# Designing a minibinder for a stress-response A/B barrel protein

The site on this stress-response A/B barrel domain-containing protein from Pseudomonadota poses a mixed chemical problem. Its mostly helical surface sets alanines and leucines among charged and polar side chains, so a binder must cover nonpolar atoms while accommodating their water-loving neighbours. All structures and binding effects described here are computed, not measured.

Target sequence: MIRHIVLFTAREKQHRQTILEGLSLLKNIPDCLHLEIGVNTRHDPVSEITPDFVVYGEFESDEQLAAFKLHDLYQRSIDIVRPLRDKRIAADFDSPTDPTDIALEEH

Starting binder, 82 residues: NHHLSPAQREERRQRIIQIRYDINTIIRIIKFIRELQRELRNAPASDTAEIARLRRAIRFFFRFLQRKIAEVRAGLNALANQ

Modelled complex:
Amino acid sequence: MIRHIVLFTAREKQHRQTILEGLSLLKNIPDCLHLEIGVNTRHDPVSEITPDFVVYGEFESDEQLAAFKLHDLYQRSIDIVRPLRDKRIAADFDSPTDPTDIALEEH
Amino acid sequence: NHHLSPAQREERRQRIIQIRYDINTIIRIIKFIRELQRELRNAPASDTAEIARLRRAIRFFFRFLQRKIAEVRAGLNALANQ
Repeated sequence: MIRHIVLFTAREKQHRQTILEGLSLLKNIPDCLHLEIGVNTRHDPVSEITPDFVVYGEFESDEQLAAFKLHDLYQRSIDIVRPLRDKRIAADFDSPTDPTDIALEEH
Repeated sequence: NHHLSPAQREERRQRIIQIRYDINTIIRIIKFIRELQRELRNAPASDTAEIARLRRAIRFFFRFLQRKIAEVRAGLNALANQ
């Protein structure tokens, strides 16, 4: 299973509502095991960046994740969000996986 | 059409928009399948695991394409019956 995490910041505070509406389209895409949109209402004082939103997805395969990204609602979401967002940070990881089985590059 | 409620007119408008996005999605799926087919043609015959992976992926996306085409047909039929 693939866990998909995307963090967003708004370019301007007034764009937040429109970004949320755009991200919310993703909830109607059937090509996933789970999809959730989080609104960040907390501040972590050690964080250098405080994201406004989190997209969390679970996918059974690389094919399902690719089908999700090919979906028309995914493209509509991008068309709304991309001009209004500032930062986008994404991570994908396999789960369950023991992290000690993954070699981290030192250099 | 002159007798559609505001809610019915909005529903029809949204259906037309959805069909246009679905057609664009079909185009993206077709391009993606063509790329997988090109990768399959270029895969070394000795790399049987990659060949099998590519064939499974092509089958998956062909089924996805067929589902999306059926959704467009259903949307067009719904518009024709209004």

Initially, the binder's first helix presents Tyr21, Thr25, Arg28 and Phe32 to the target, and its second presents Phe60, Phe61 and Phe64. Each design is made from the running best, beginning with this sequence.

## 1. Phe61→Gly

Relative to the starting design, Phe61→Gly greatly weakens the predicted association. The ring lies against target Glu63, Ala66, Ala67 and Leu70, and without it the binder has no reliable placement. Lost packing is a likely cause, perhaps compounded by glycine's poor helix propensity.

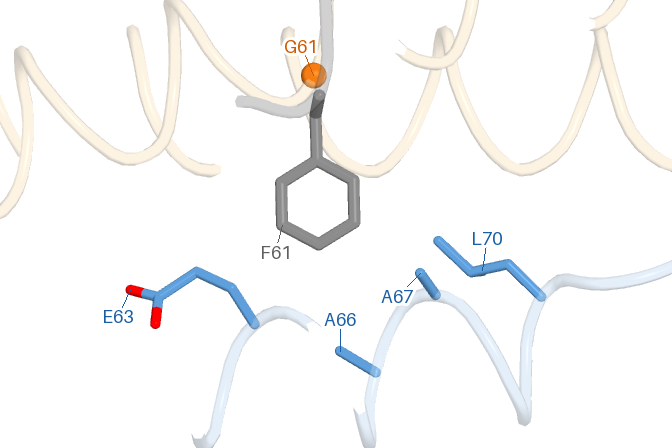
Phe61→Gly laid onto the earlier pose, with the old side chain gray, the new residue orange and target Glu63, Ala66, Ala67 and Leu70 blue. Dashes in these pictures mark polar contacts in a single prediction; the text goes by what most predictions agree on, which may be fewer bonds.

## 2. Arg28→Lys

Swapping in Arg28→Lys is expected to leave a weaker binder. Arginine rests on target Leu70 and Gln75, whereas the lysine design cannot be placed confidently. Positive charge alone apparently does not reproduce arginine's fit.

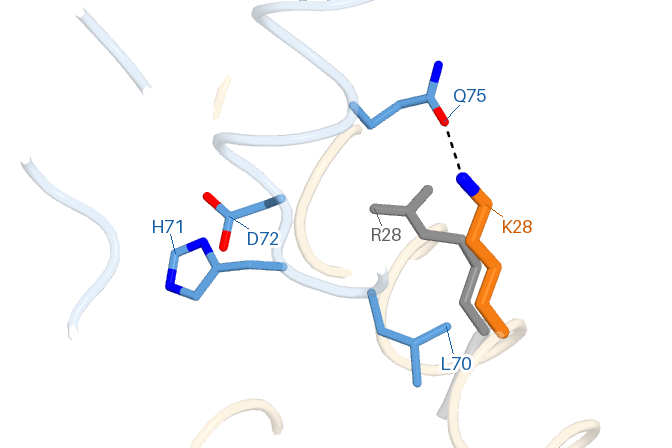
Arg28→Lys beside target Leu70, His71, Asp72 and Gln75.

## 3. Gln18→Leu

With Gln18→Leu, the running best is roughly matched in predicted binding. Neither side chain at this first-helix position steadily touches the target, and glutamine stays.

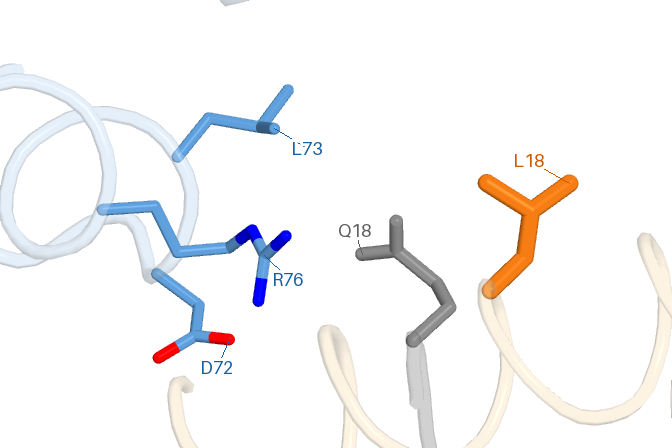
Gln18→Leu with target Asp72, Leu73 and Arg76.

## 4. Phe64→Leu

Phe64→Leu strengthens the modelled association and is carried forward. Phenylalanine sits against target Asp31 and Ala67, while leucine only grazes them. A smaller side chain may let the helix settle more easily, but the contacts alone do not explain the gain.

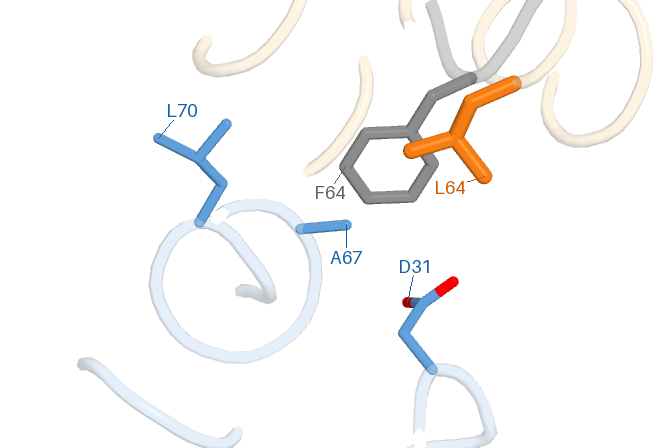
Phe64→Leu near target Asp31, Ala67 and Leu70.

## 5. Thr25→Gln

Introducing Thr25→Gln leaves a much weaker binder in the prediction. Threonine nestles against target His71 and hydrogen-bonds to the Asp72 backbone; with glutamine, no dependable pose emerges. The longer side chain probably overshoots so close a partner.

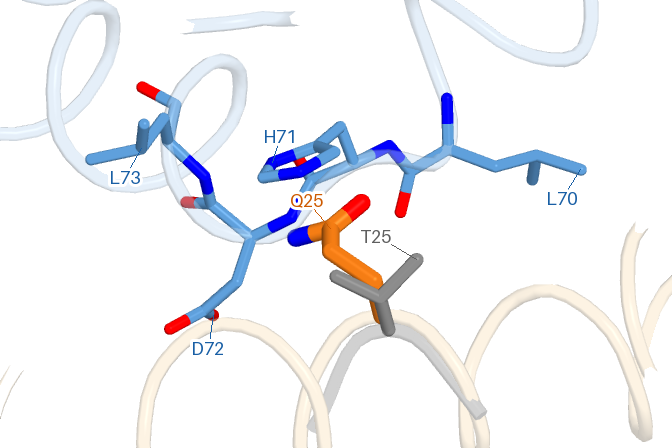
Thr25→Gln laid onto the earlier pose, with target Leu70, His71, Asp72 and Leu73.

## 6. Phe61→Leu

If Phe61→Leu goes ahead, the running best remains by far the better predicted binder. The variant's placement is uncertain. Leucine is hydrophobic too, but seemingly cannot cover the target patch from Glu63 to Leu70 as the broad ring does.

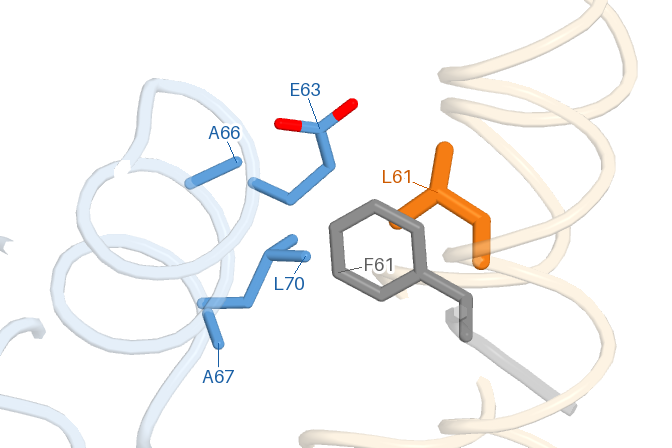
Phe61→Leu with target Glu63, Ala66, Ala67 and Leu70.

## 7. Arg28→His

Relative to the running best, Arg28→His weakens the computed association. Arginine now forms a salt bridge with target Asp72 besides touching Leu70 and Gln75. Histidine still meets Leu70 and Asp72 and hydrogen-bonds to the Leu70 backbone, but loses the bridge and Gln75. Its rigid ring may fit less comfortably.

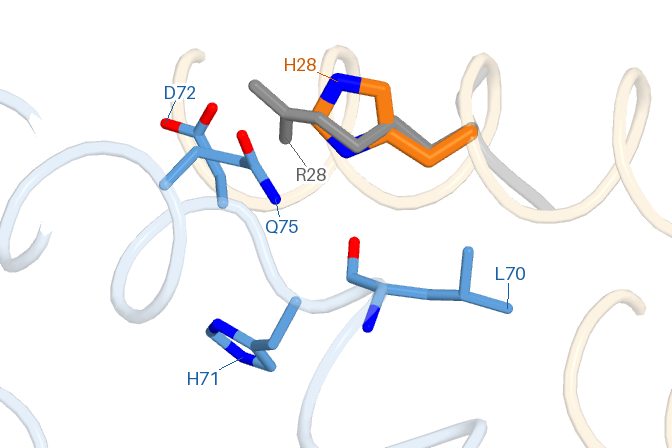
Arg28→His beside target Leu70, Asp72 and Gln75.

## 8. Arg28→Gln

Swapping in Arg28→Gln is predicted to leave a far weaker binder. No trustworthy pose replaces arginine's contacts with target Leu70, Asp72 and Gln75, so the size of the penalty is unexplained.

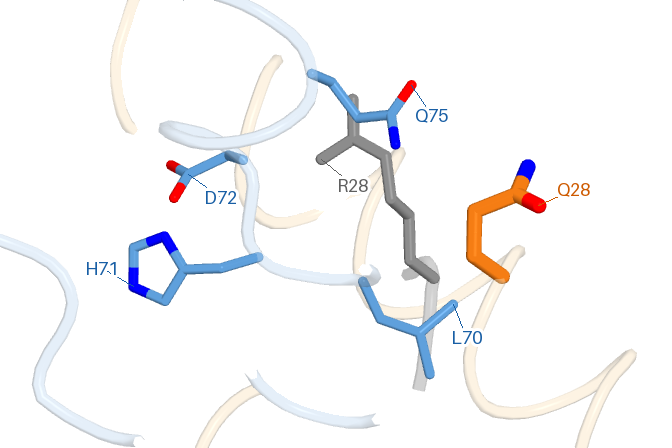
Arg28→Gln with target Leu70, Asp72 and Gln75.

## 9. Phe60→Ile

Against Phe60→Ile, the running best stays far ahead in predicted binding. Phenylalanine leans on target Glu63, and the isoleucine design finds no convincing placement. A shorter, β-branched side chain may both cover less surface and suit the helix less well.

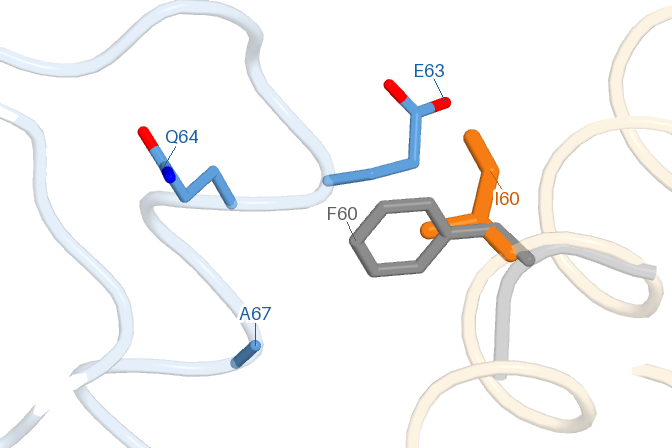
Phe60→Ile laid onto the earlier pose, with target Glu63, Gln64 and Ala67.

## 10. Asp22→Asn

Asp22→Asn weakens the modelled association. This first-helix aspartate has no steady partner, whereas neutral asparagine touches target Asp72. Binder Asn24 loses its hydrogen bond to Asp72, and binder Tyr21 trades Leu73 packing and an Arg76 hydrogen bond for target Gln75 and Asp79. Binder Gln14 bonds to Arg76 instead, but the rearrangement seems unfavorable overall.

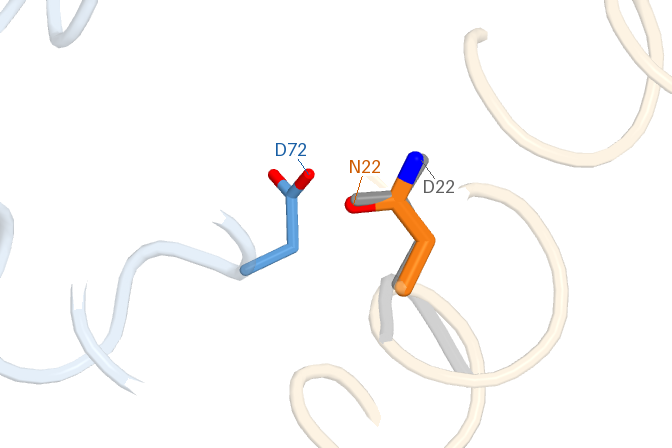
Asp22→Asn beside target Asp72, with the old binder laid onto the new pose.

## 11. Asp22→Thr

Introducing Asp22→Thr is expected to leave about as good a binder. Neither residue steadily contacts the target, and the negative charge appears dispensable. Aspartate stays.

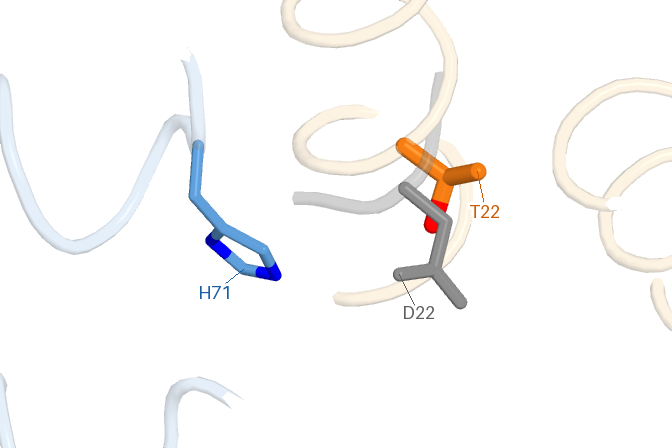
Asp22→Thr with target His71.

## 12. Lys68→Tyr

If Lys68→Tyr goes ahead, the running best is outperformed in predicted binding, so the mutation is kept. On the second helix, lysine only brushes target Pro30, Asp31 and His71. Tyrosine lies against Asp31 and His71 and hydrogen-bonds to Asp31, suggesting that a polar-tipped ring suits these loops. Binder Phe60 and Leu64 gain packing on target Gln64 and Ala67 respectively, though binder Tyr21 loses its hydrogen bond to Arg76.

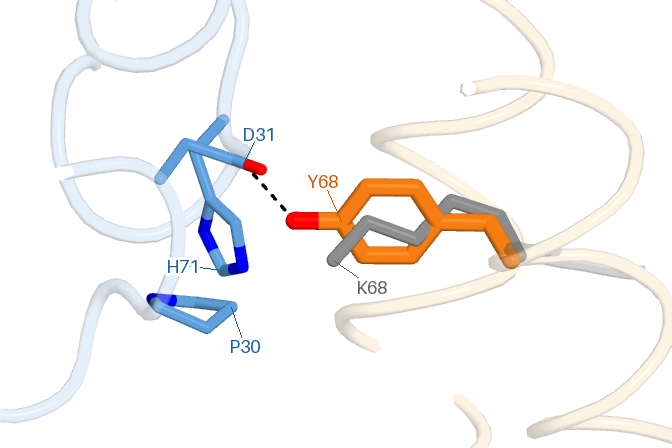
Lys68→Tyr beside target Pro30, Asp31 and His71.

## 13. Tyr68→Ile

Relative to the running best, Tyr68→Ile sharply weakens the predicted association. The pose becomes unreliable, plausibly because isoleucine lacks both the reach toward target His71 and a hydroxyl for Asp31.

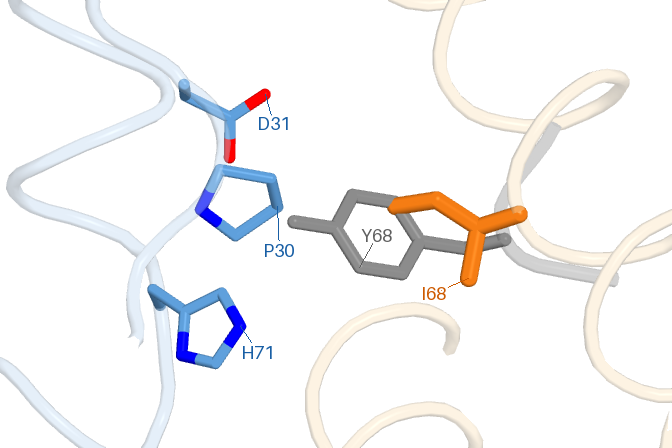
Tyr68→Ile with target Pro30, Asp31 and His71.

## 14. Ile17→Glu/Tyr21→Ile

Swapping in Ile17→Glu/Tyr21→Ile yields a stronger predicted binder, and both mutations are carried forward. First-helix position 17, previously without a steady partner, forms a salt bridge with target Arg76. Binder Ile21 keeps tyrosine's packing on Leu73 and Arg76 but leaves Asp72. Binder Tyr68 adds a hydrogen bond to target His71, while binder Arg28 loses packing on Asp72 yet keeps its bridge. Neither mutation can be credited alone.

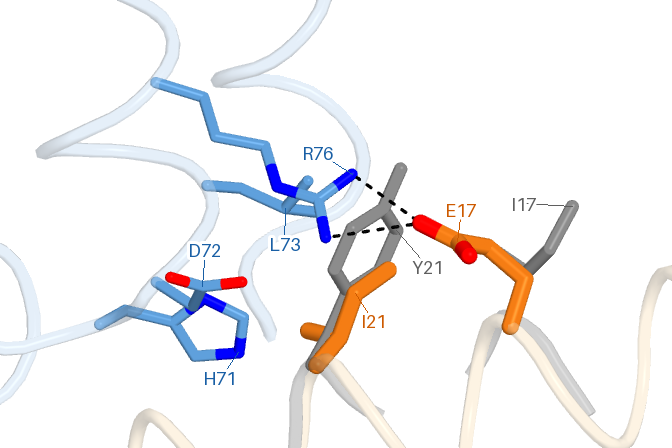
Ile17→Glu/Tyr21→Ile with target Asp72, Leu73 and Arg76.

## 15. Glu17→Tyr/Arg28→Ala

With Glu17→Tyr/Arg28→Ala, the running best is about matched in computed binding and is retained. The salt bridges to target Arg76 and Asp72 vanish, and binder Ile21 leaves Arg76. Tyrosine skims target Leu73 and Arg76, while alanine touches only Leu70. These contacts do not explain the tolerance, but neither bridge appears indispensable here.

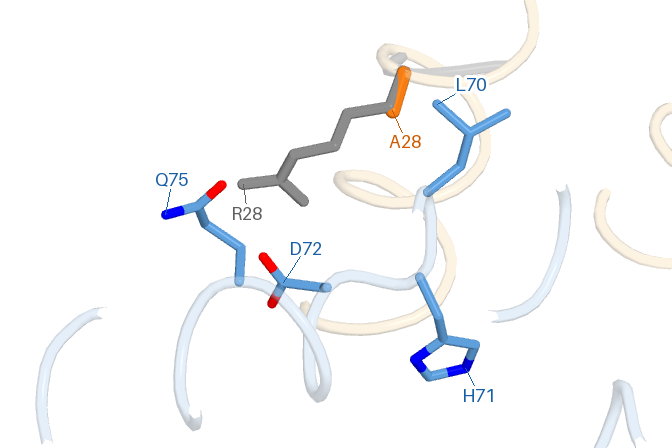
The Arg28→Ala mutation with target Leu70, Asp72 and Gln75.

## 16. Ile21→Thr/Asn24→Arg

Ile21→Thr/Asn24→Arg scarcely alters the predicted association and is not adopted. Threonine keeps target Leu73 and exchanges Arg76 for Asp72. Arginine replaces asparagine's hydrogen bond to Asp72 with a salt bridge but approaches the positive Arg76, so attraction and repulsion may cancel.

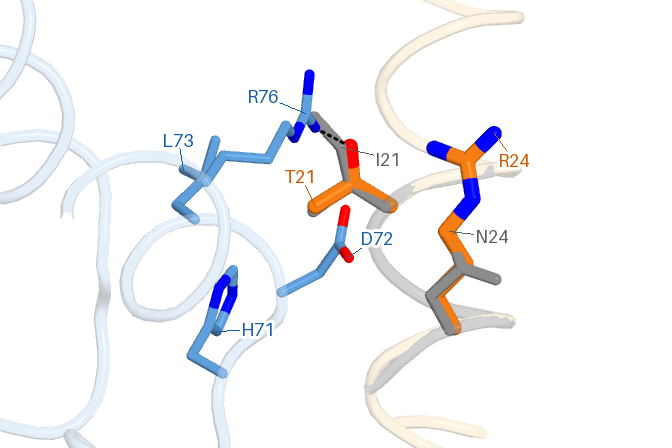
Ile21→Thr/Asn24→Arg beside target Asp72, Leu73 and Arg76.

## 17. Thr25→His

Introducing Thr25→His is expected to leave a much weaker binder. As with glutamine, the placement becomes uncertain. The ring is probably too bulky for threonine's spot against target His71 and the Asp72 backbone.

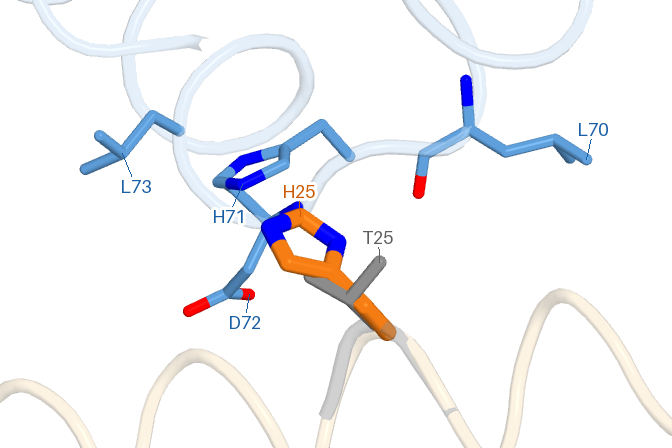
Thr25→His laid onto the earlier pose, with target Leu70, His71, Asp72 and Leu73.

## 18. Ile21→Lys

If Ile21→Lys goes ahead, the running best remains much the better modelled binder. Lysine trades packing on target Leu73 and Arg76 for Asp72, with its charge close to Arg76. Repulsion may unsettle the wider interface: binder Glu17 loses its salt bridge, and binder Thr25 and Tyr68 lose packing on target His71 and Asp31 respectively.

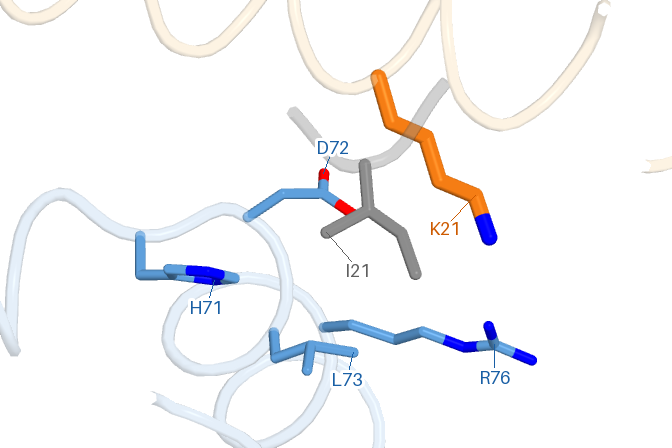
Ile21→Lys with target Asp72, Leu73 and Arg76.

## 19. Glu17→His

Relative to the running best, Glu17→His leaves the predicted association essentially unchanged, and glutamate stays. Histidine has no steady contact, and target Arg76 loses both the salt bridge and its packing with binder Ile21. The bridge seems to add little, as is common where water competes for charges.

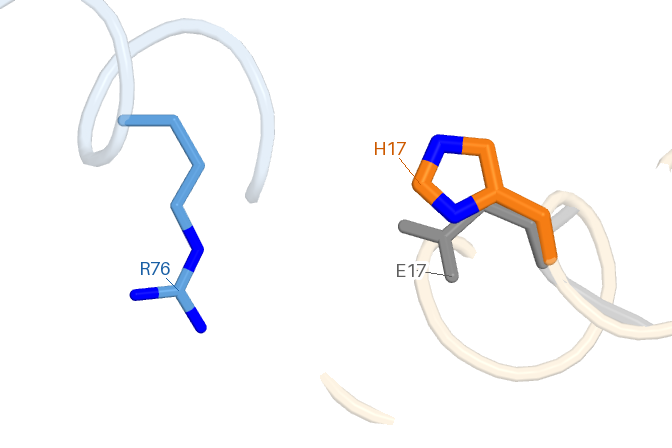
Glu17→His with target Arg76.

## What this target wants

The best design overall carries Ile17→Glu/Tyr21→Ile/Phe64→Leu/Lys68→Tyr. It is predicted to bind far better than the start, with a confidently modelled interface.

Final binder: NHHLSPAQREERRQRIEQIRIDINTIIRIIKFIRELQRELRNAPASDTAEIARLRRAIRFFFRLLQRYIAEVRAGLNALANQ

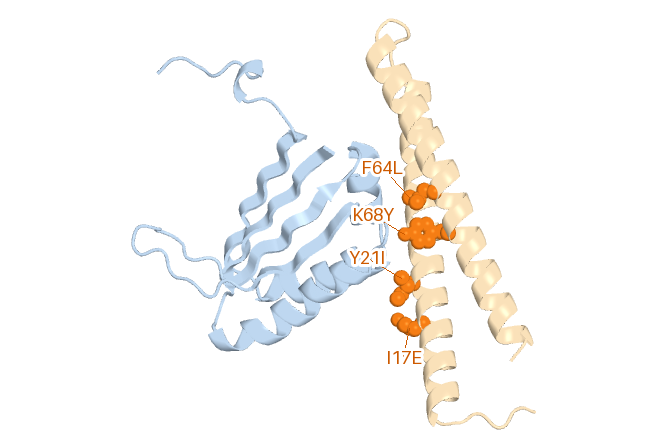
The final complex, with the target pale blue, the binder pale orange and side chains that differ from the start as orange spheres.

On the binder's second helix, the predictions favor phenylalanine at 60 and 61, covering the target helix from Glu63 to Leu70, leucine at 64 against Ala67, and tyrosine at 68 to hydrogen-bond with Asp31 and His71. Binder Arg56 and Arg67 form salt bridges with target Glu63 and Asp31 respectively, though their importance is untested, as is that of first-helix Phe32 on target Leu70.

On the first helix, they favor a small hydrogen-bonding threonine at 25 and an uncharged residue such as isoleucine at 21, against target Leu73. Arginine at 28 fares better than lysine, histidine or glutamine, although alanine is tolerated alongside Glu17→Tyr. Positions 17 and 18 appear permissive, while 22 accepts threonine better than asparagine.

The predictions argue most strongly against replacing the rings at 60, 61 or 68 with smaller nonpolar residues, enlarging 25, placing glutamine at 28, or putting a positive charge at 21 beside target Arg76.